Student: The target is the DUF1499 domain-containing protein from Rubripirellula amarantea: MLPFGGLKGLTTNVATLDPSASDPRLHPIDVSTPPSETAQAIAKWVESESLWKLESSDQGGDRVTMHLTRTTRVLRFVDDMHLELTPTATGTRISGKSKSRVGKGDLGQNARNLIELRRGLENLGIEGQ

The starting minibinder is: QSLISESELKALAERVYKKVLRKKENGEDEELYYDFKAAYSAYESGKIDDDEFARMLRKLERQ

This is the structural model for those sequences.
Amino acid sequence: MLPFGGLKGLTTNVATLDPSASDPRLHPIDVSTPPSETAQAIAKWVESESLWKLESSDQGGDRVTMHLTRTTRVLRFVDDMHLELTPTATGTRISGKSKSRVGKGDLGQNARNLIELRRGLENLGIEGQ
Amino acid sequence: QSLISESELKALAERVYKKVLRKKENGEDEELYYDFKAAYSAYESGKIDDDEFARMLRKLERQ
Repeated sequence: MLPFGGLKGLTTNVATLDPSASDPRLHPIDVSTPPSETAQAIAKWVESESLWKLESSDQGGDRVTMHLTRTTRVLRFVDDMHLELTPTATGTRISGKSKSRVGKGDLGQNARNLIELRRGLENLGIEGQ
Repeated sequence: QSLISESELKALAERVYKKVLRKKENGEDEELYYDFKAAYSAYESGKIDDDEFARMLRKLERQ
């Protein structure tokens, strides 16, 4: 079809916050606030980001689950992020994934989404590392 | 039958790719490059057809 054999077609359209990931930026995110405050901080950060949106946030016991989206600026392709905020002795552990709605490979975009979230939380001063 | 020929689509895609890559390399607007990558992935996976891909490429070109 197209002669773009040089564009890398990755085989995955998902990235996960995983404690065994080789890139430490893709480990679960540990923050110093409890889950409900952490969800509020994520919501606040997302609201300040023009491409991001909070779709839902649900408290179940001492855990929070969140659904975020990131949409590309011009063509409006959507990635869904599903996060679980679990209480820890010192705050919250954020785990979850980012997955593209459309496409065979994401060319690293879902990993970039999770890294951008981590950096956003660092800039709010709540990531405990 | 699509409204765009295969050769026209190839030429359009190559032209837009070169433009958005140059912008990314110059630090001008790298979101266009990532938008192109998403459109190409959708096209390669069969989720959008030749005419849809061309329409998206023209939209990126106008940026």

Every structure and binding outcome here is predicted, not measured.

How does binding fare with p.Asp29Arg/p.Glu31Asn/p.Lys47Arg?

Tutor: Predicted binding is greatly impaired. The binder's Asp29 and Glu31 originally form salt bridges with target Arg73 and Arg70, while its Lys47 rests against target Val102. The mutant has no reliable placement, plausibly because it removes two acids facing arginines.

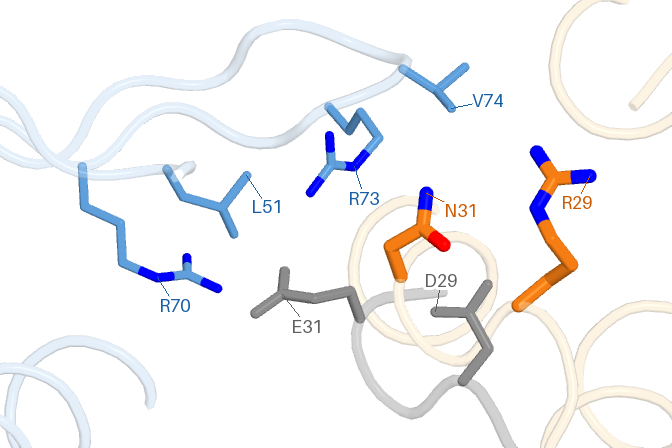
p.Glu31Asn/p.Asp29Arg near target Arg70 and Arg73, with old side chains gray, new ones orange and target residues blue. Dashes in these pictures mark polar contacts in a single prediction; the text follows the consensus of the predictions, so the two can differ.

Student: Could p.Lys10Ile cost the binder some grip?

Tutor: Yes, the modelled grip loosens. Binder Lys10 only grazes target Leu2, which hardly explains why the mutant's placement becomes uncertain.

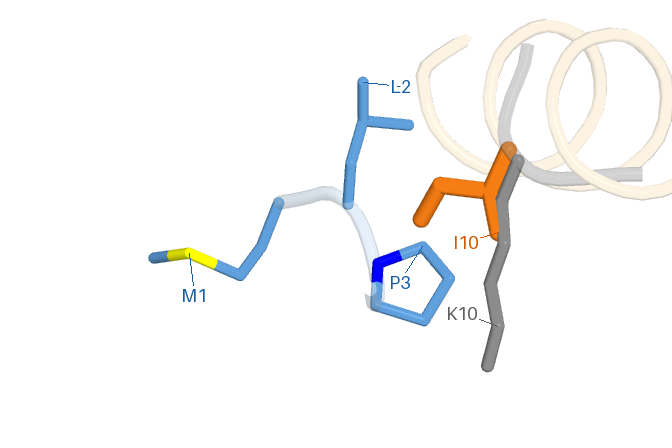
p.Lys10Ile near target Met1, Leu2 and Pro3.

Student: What happens to predicted affinity with p.Glu6Asp/p.Asp35Gln/p.Ala42Leu?

Tutor: It holds about steady, so the starting design stays. The binder sits differently: its Gln35 loses aspartate's hydrogen bonds to target Thr72 and the adjoining backbone, and its position 42 moves from target Phe77 to Phe4. Binder position 6 has no lasting contact either way.

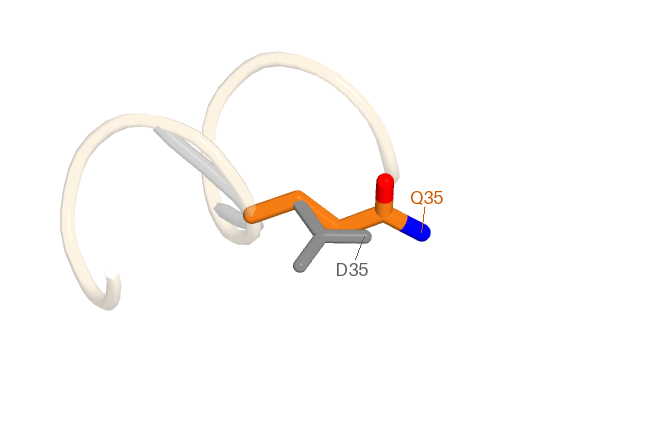
p.Asp35Gln, with the old binder overlaid on the new pose.

Student: Tell me plainly whether p.Ala42Leu alone helps or harms.

Tutor: It helps predicted binding greatly, giving the best design so far. On binder helix 2, leucine keeps alanine's contact with target Phe77 and also reaches Val102, probably filling a hydrophobic gap. Binder Glu30 also gains a salt bridge with target Arg112.

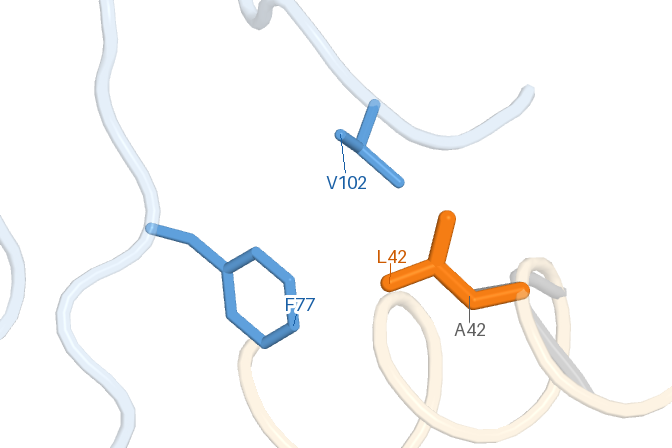
p.Ala42Leu beside target Phe77 and Val102.

Student: Characterise the outcome of p.Glu14Gln.

Tutor: Predicted binding is essentially unchanged, and the change is dropped. Glu14, on binder helix 1, merely brushes target Phe4, and glutamine makes no lasting contact.

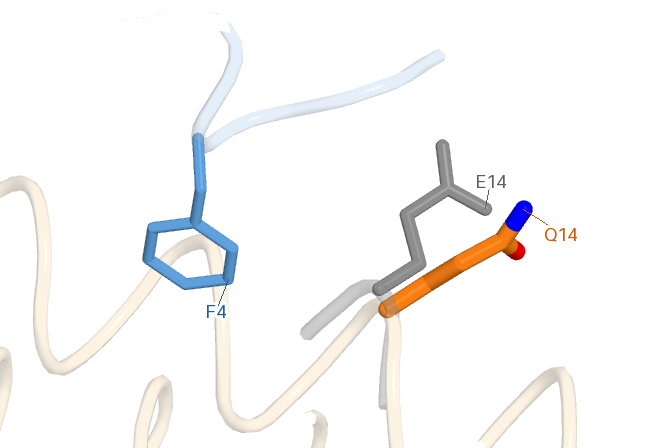
p.Glu14Gln near target Phe4.

Student: Could p.Asp29Glu/p.Asp35Asn/p.Met56Ala cost some grip?

Tutor: Yes, the computed grip loosens sharply. The binder repositions, losing its Asp29 bridge to target Arg73 and its Met56 contact with target Leu75. Its Asn35 meets target Phe4 instead of hydrogen-bonding to Thr72 and Leu75.

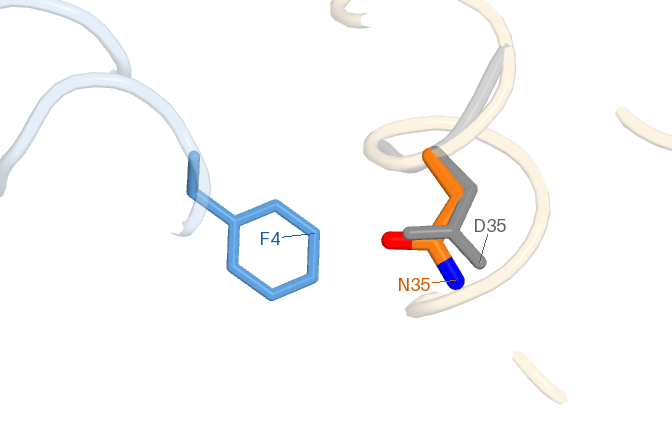
p.Asp35Asn near target Phe4, with the old binder overlaid on the new pose.

Student: Describe predicted affinity after p.Asp35Gln/p.Ala38Asp/p.Met56Lys.

Tutor: It falls steeply, and no convincing complex emerges. Binder Ala38 and Met56 originally touch target Phe77 and Leu75 respectively. Adding charges there while disturbing the hydrogen bonds of binder Asp35 may be too costly.

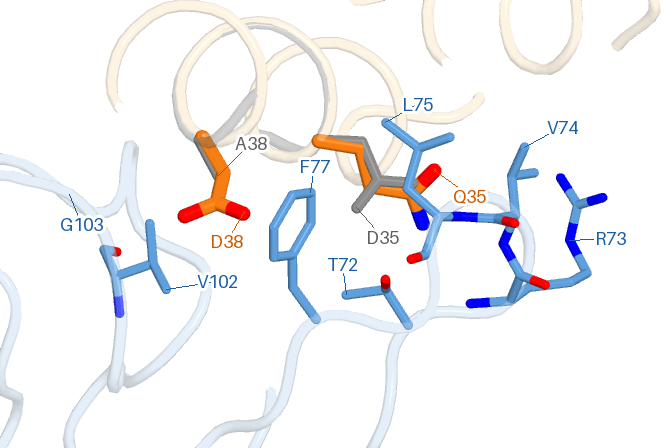
p.Asp35Gln/p.Ala38Asp overlaid on the earlier pose, near target Thr72, Leu75 and Phe77.

Student: Does p.Glu14Gln/p.Tyr40Ala/p.Lys59Met help or harm?

Tutor: It helps predicted binding and becomes the best design so far. On binder helix 3, Met59 touches target Val74 and Leu75, where lysine reaches only Leu75. Binder Ala40 gives up tyrosine's contacts with target Leu2 and Phe4, and binder Gln14 has no steady partner. Better hydrophobic packing may outweigh those losses, though methionine's contribution is not isolated.

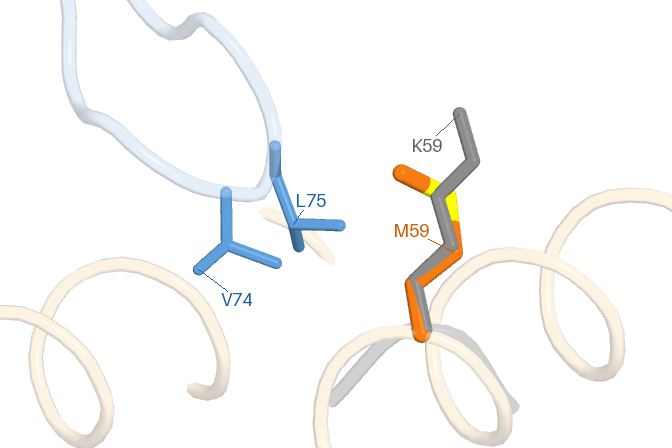
p.Lys59Met beside target Val74 and Leu75.

Student: How does binding fare with p.Lys10Glu/p.Ala38Arg/p.Met56Arg?

Tutor: Predicted binding is greatly impaired. Binder Arg38 keeps target Phe77 and adds a salt bridge to Asp79, binder Arg56 keeps target Leu75, and position 10 has no steady contact. Binder Glu30 loses its bridge to target Arg112, but the contacts don't clearly explain such a drop.

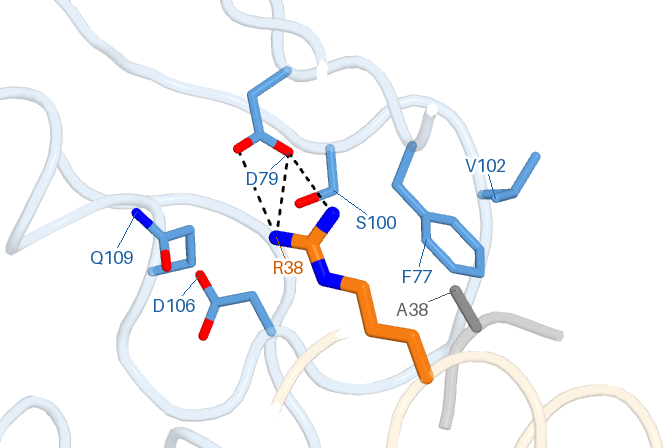
p.Ala38Arg near target Phe77, Asp79 and Gln109.

Student: Could p.Glu31Tyr/p.Ser41Asn/p.Met59Tyr cost some grip?

Tutor: Yes, the modelled grip loosens greatly, leaving no dependable pose. Tyrosine cannot replace binder Glu31's salt bridge to target Arg70, and may fit target Val74 and Leu75 less well than binder Met59. The binder's original Ser41 only skims target Gly103.

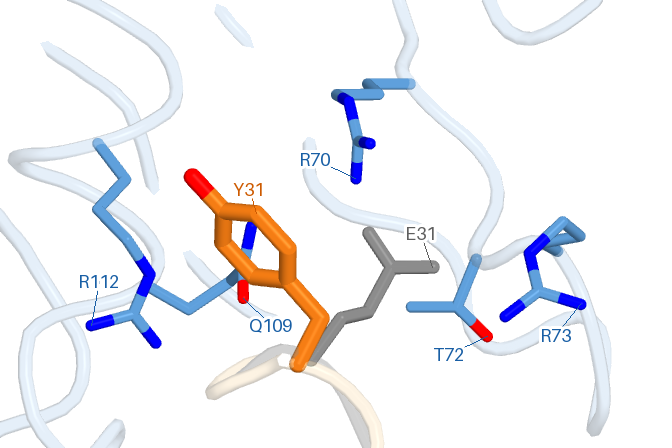
p.Glu31Tyr overlaid on the earlier pose, near target Arg70, Thr72 and Arg73.

Student: What happens to predicted affinity with p.Lys37Met/p.Met56Arg?

Tutor: It falls. Binder Met37 keeps target Leu107 and adds Leu7, while binder Arg56 retains target Leu75. Binder Asp35 loses its packing against target Thr72, at most a partial explanation.

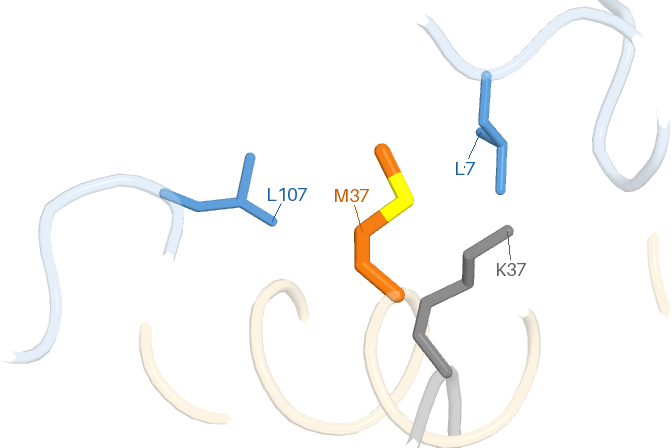
p.Lys37Met beside target Leu7 and Leu107.

Student: Does p.Lys10Glu alone help or harm?

Tutor: It harms predicted binding. Neither side chain steadily touches the target, so contacts don't say why. Since isoleucine also does worse here, lysine may matter indirectly.

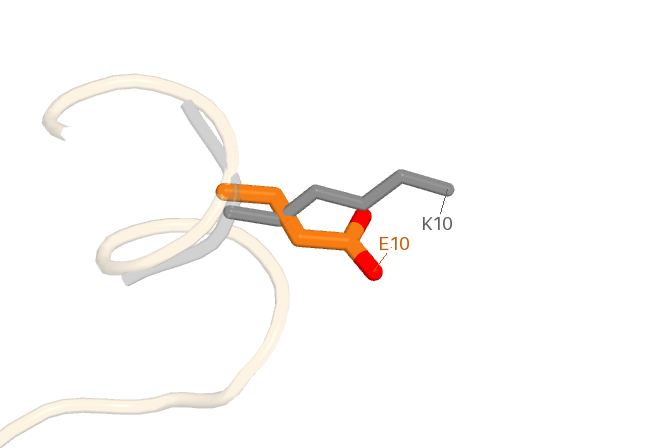
p.Lys10Glu on the binder.

Student: Characterise the outcome of p.Tyr33Phe/p.Asp35Phe/p.Ala38Ile.

Tutor: Predicted binding is severely impaired, with no trustworthy placement. Binder Tyr33 and Ala38 originally touch target Leu107 and Phe77. One likely problem is that phenylalanine cannot reproduce the side-chain hydrogen bonds of binder Asp35.

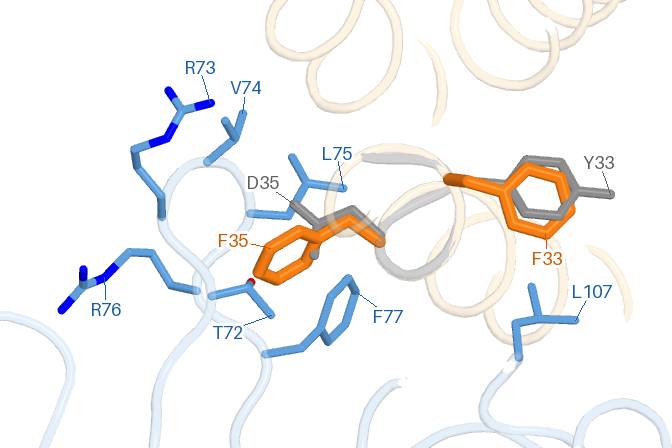
p.Asp35Phe/p.Tyr33Phe overlaid on the earlier pose, near target Thr72, Leu75 and Leu107.

Student: Could p.Lys37Met/p.Ala38Arg/p.Arg62Ala cost some grip?

Tutor: No, the computed grip tightens, making this the best design so far. In a shifted pose, binder Arg38 retains alanine's contact with target Phe77, adding a salt bridge to Asp79 and a hydrogen bond to Ser100. Binder Met37 keeps target Leu107 and adds Phe4, while position 62 stays out of contact. Arginine's long stem and charged tip seem suited to this mixed surface, but it also appears in an earlier losing mutant, so context apparently matters.

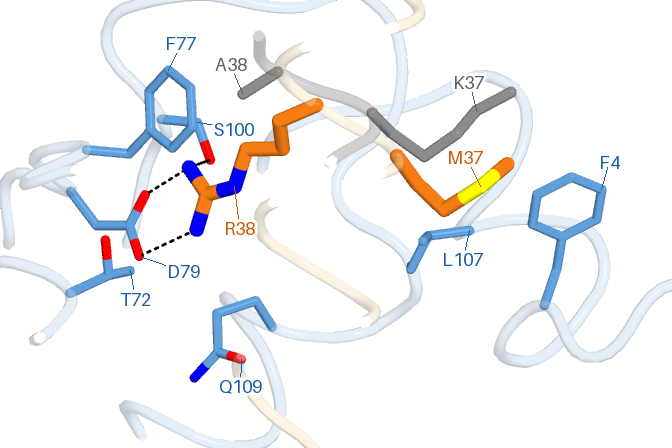
p.Ala38Arg/p.Lys37Met near target Phe77, Asp79, Ser100 and Leu107.

Student: Describe predicted affinity after p.Glu6Arg/p.Met56Arg.

Tutor: It rises, and both changes are kept. Binder position 6 still has no steady partner, and its Arg56 lies against target Leu75 as methionine does. Contacts don't explain the gain, and Arg56 also features in two losing mutants.

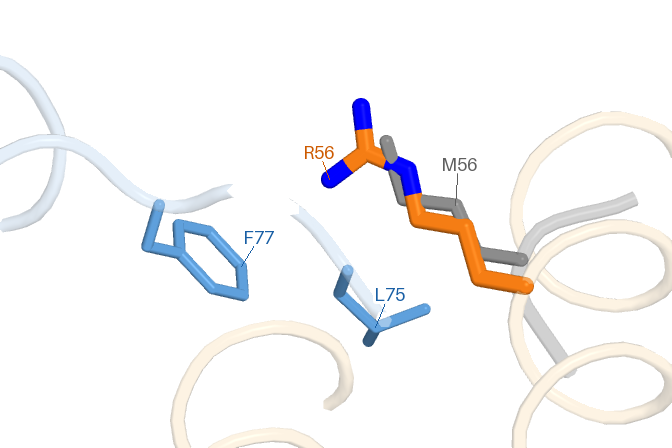
p.Met56Arg near target Leu75 and Phe77.

Student: Tell me plainly whether p.Tyr34His/p.Leu60Tyr helps or harms.

Tutor: It harms predicted binding greatly, and the pose becomes uncertain. Binder Tyr34 originally lies against target Leu107 and Arg112, and binder Leu60 against target Val74 and Leu75. Histidine may cover too little, or the new tyrosine may crowd its neighbours.

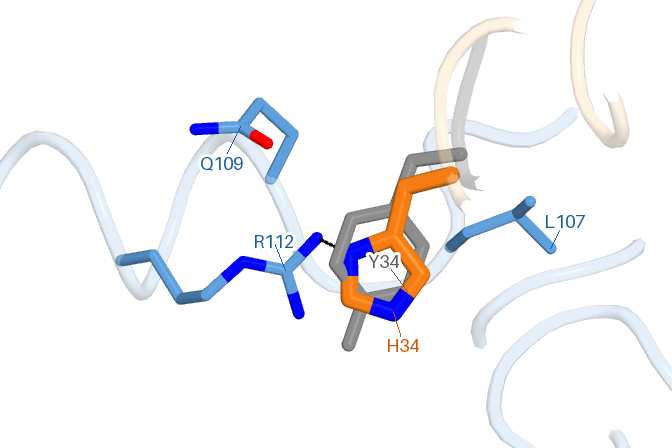
p.Tyr34His near target Leu107, Gln109 and Arg112.

Student: How does binding fare with p.Leu42Thr?

Tutor: Predicted binding is impaired. The shorter, more polar threonine loses leucine's contact with target Phe77. As alanine also trails leucine, hydrophobic reach probably matters here.

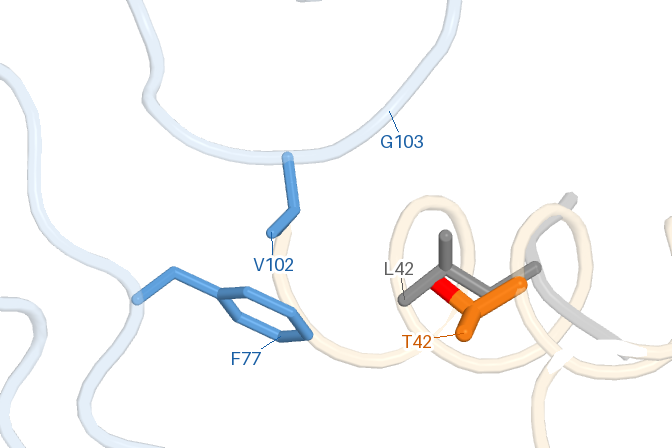
p.Leu42Thr near target Phe77 and Val102.

Student: Could p.Leu21Phe/p.Asp35Asn/p.Arg38Glu cost some grip?

Tutor: Yes, the modelled grip loosens drastically, with no credible pose. Binder Glu38 would put an acid where arginine pairs with target Asp79, and asparagine may weaken binder Asp35's hydrogen bonds. The binder's original Leu21 has no lasting target contact.

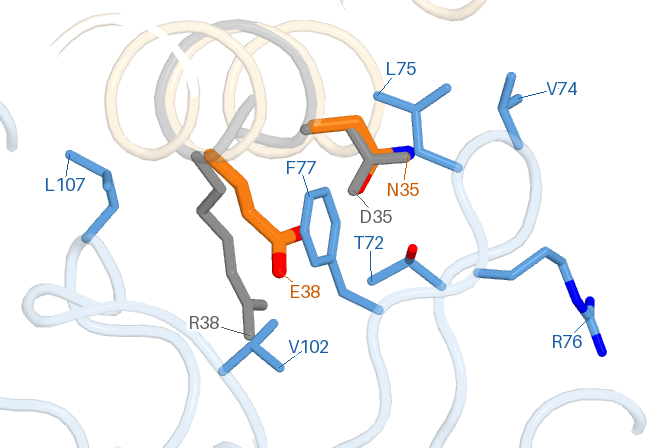
p.Arg38Glu/p.Asp35Asn overlaid on the earlier pose, near target Thr72, Leu75 and Phe77.

Student: Which design is best overall?

Tutor: The one carrying p.Glu6Arg/p.Glu14Gln/p.Lys37Met/p.Ala38Arg/p.Tyr40Ala/p.Ala42Leu/p.Met56Arg/p.Lys59Met/p.Arg62Ala, with a confidently modelled interface and far better predicted binding than the start: QSLISRSELKALAQRVYKKVLRKKENGEDEELYYDFMRAASLYESGKIDDDEFARRLRMLEAQ

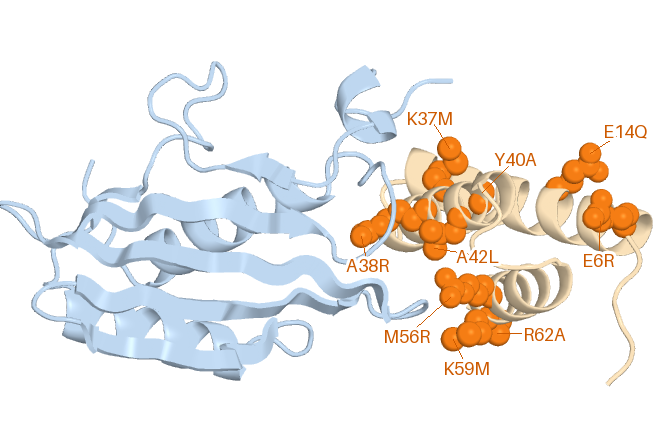
The final complex, with the target pale blue, the binder pale orange and changed side chains as orange spheres.

Student: What does this target want from a binder?

Tutor: The predictions favor hydrophobic cover for target Val74, Leu75 and Phe77. Binder Leu42 against target Phe77 has the clearest support. In the best design, binder Met59 and Leu60 cover the other two, while binder Tyr34 and Met37 meet target Leu107.

They also favor matched polar partners, though that evidence comes from combined changes: acids at binder 29 and 31 for target Arg73 and Arg70, aspartate at 35 for target Thr72 and the Leu75 backbone, and arginine at 38 for target Asp79 and Ser100.

They argue against shortening binder Leu42, replacing its Lys10, or putting an acid at 38, and more tentatively against tyrosine at 59 or 60. They also favor leaving binder Asp35 alone, since every mutant replacing it either sits differently or has no reliable pose.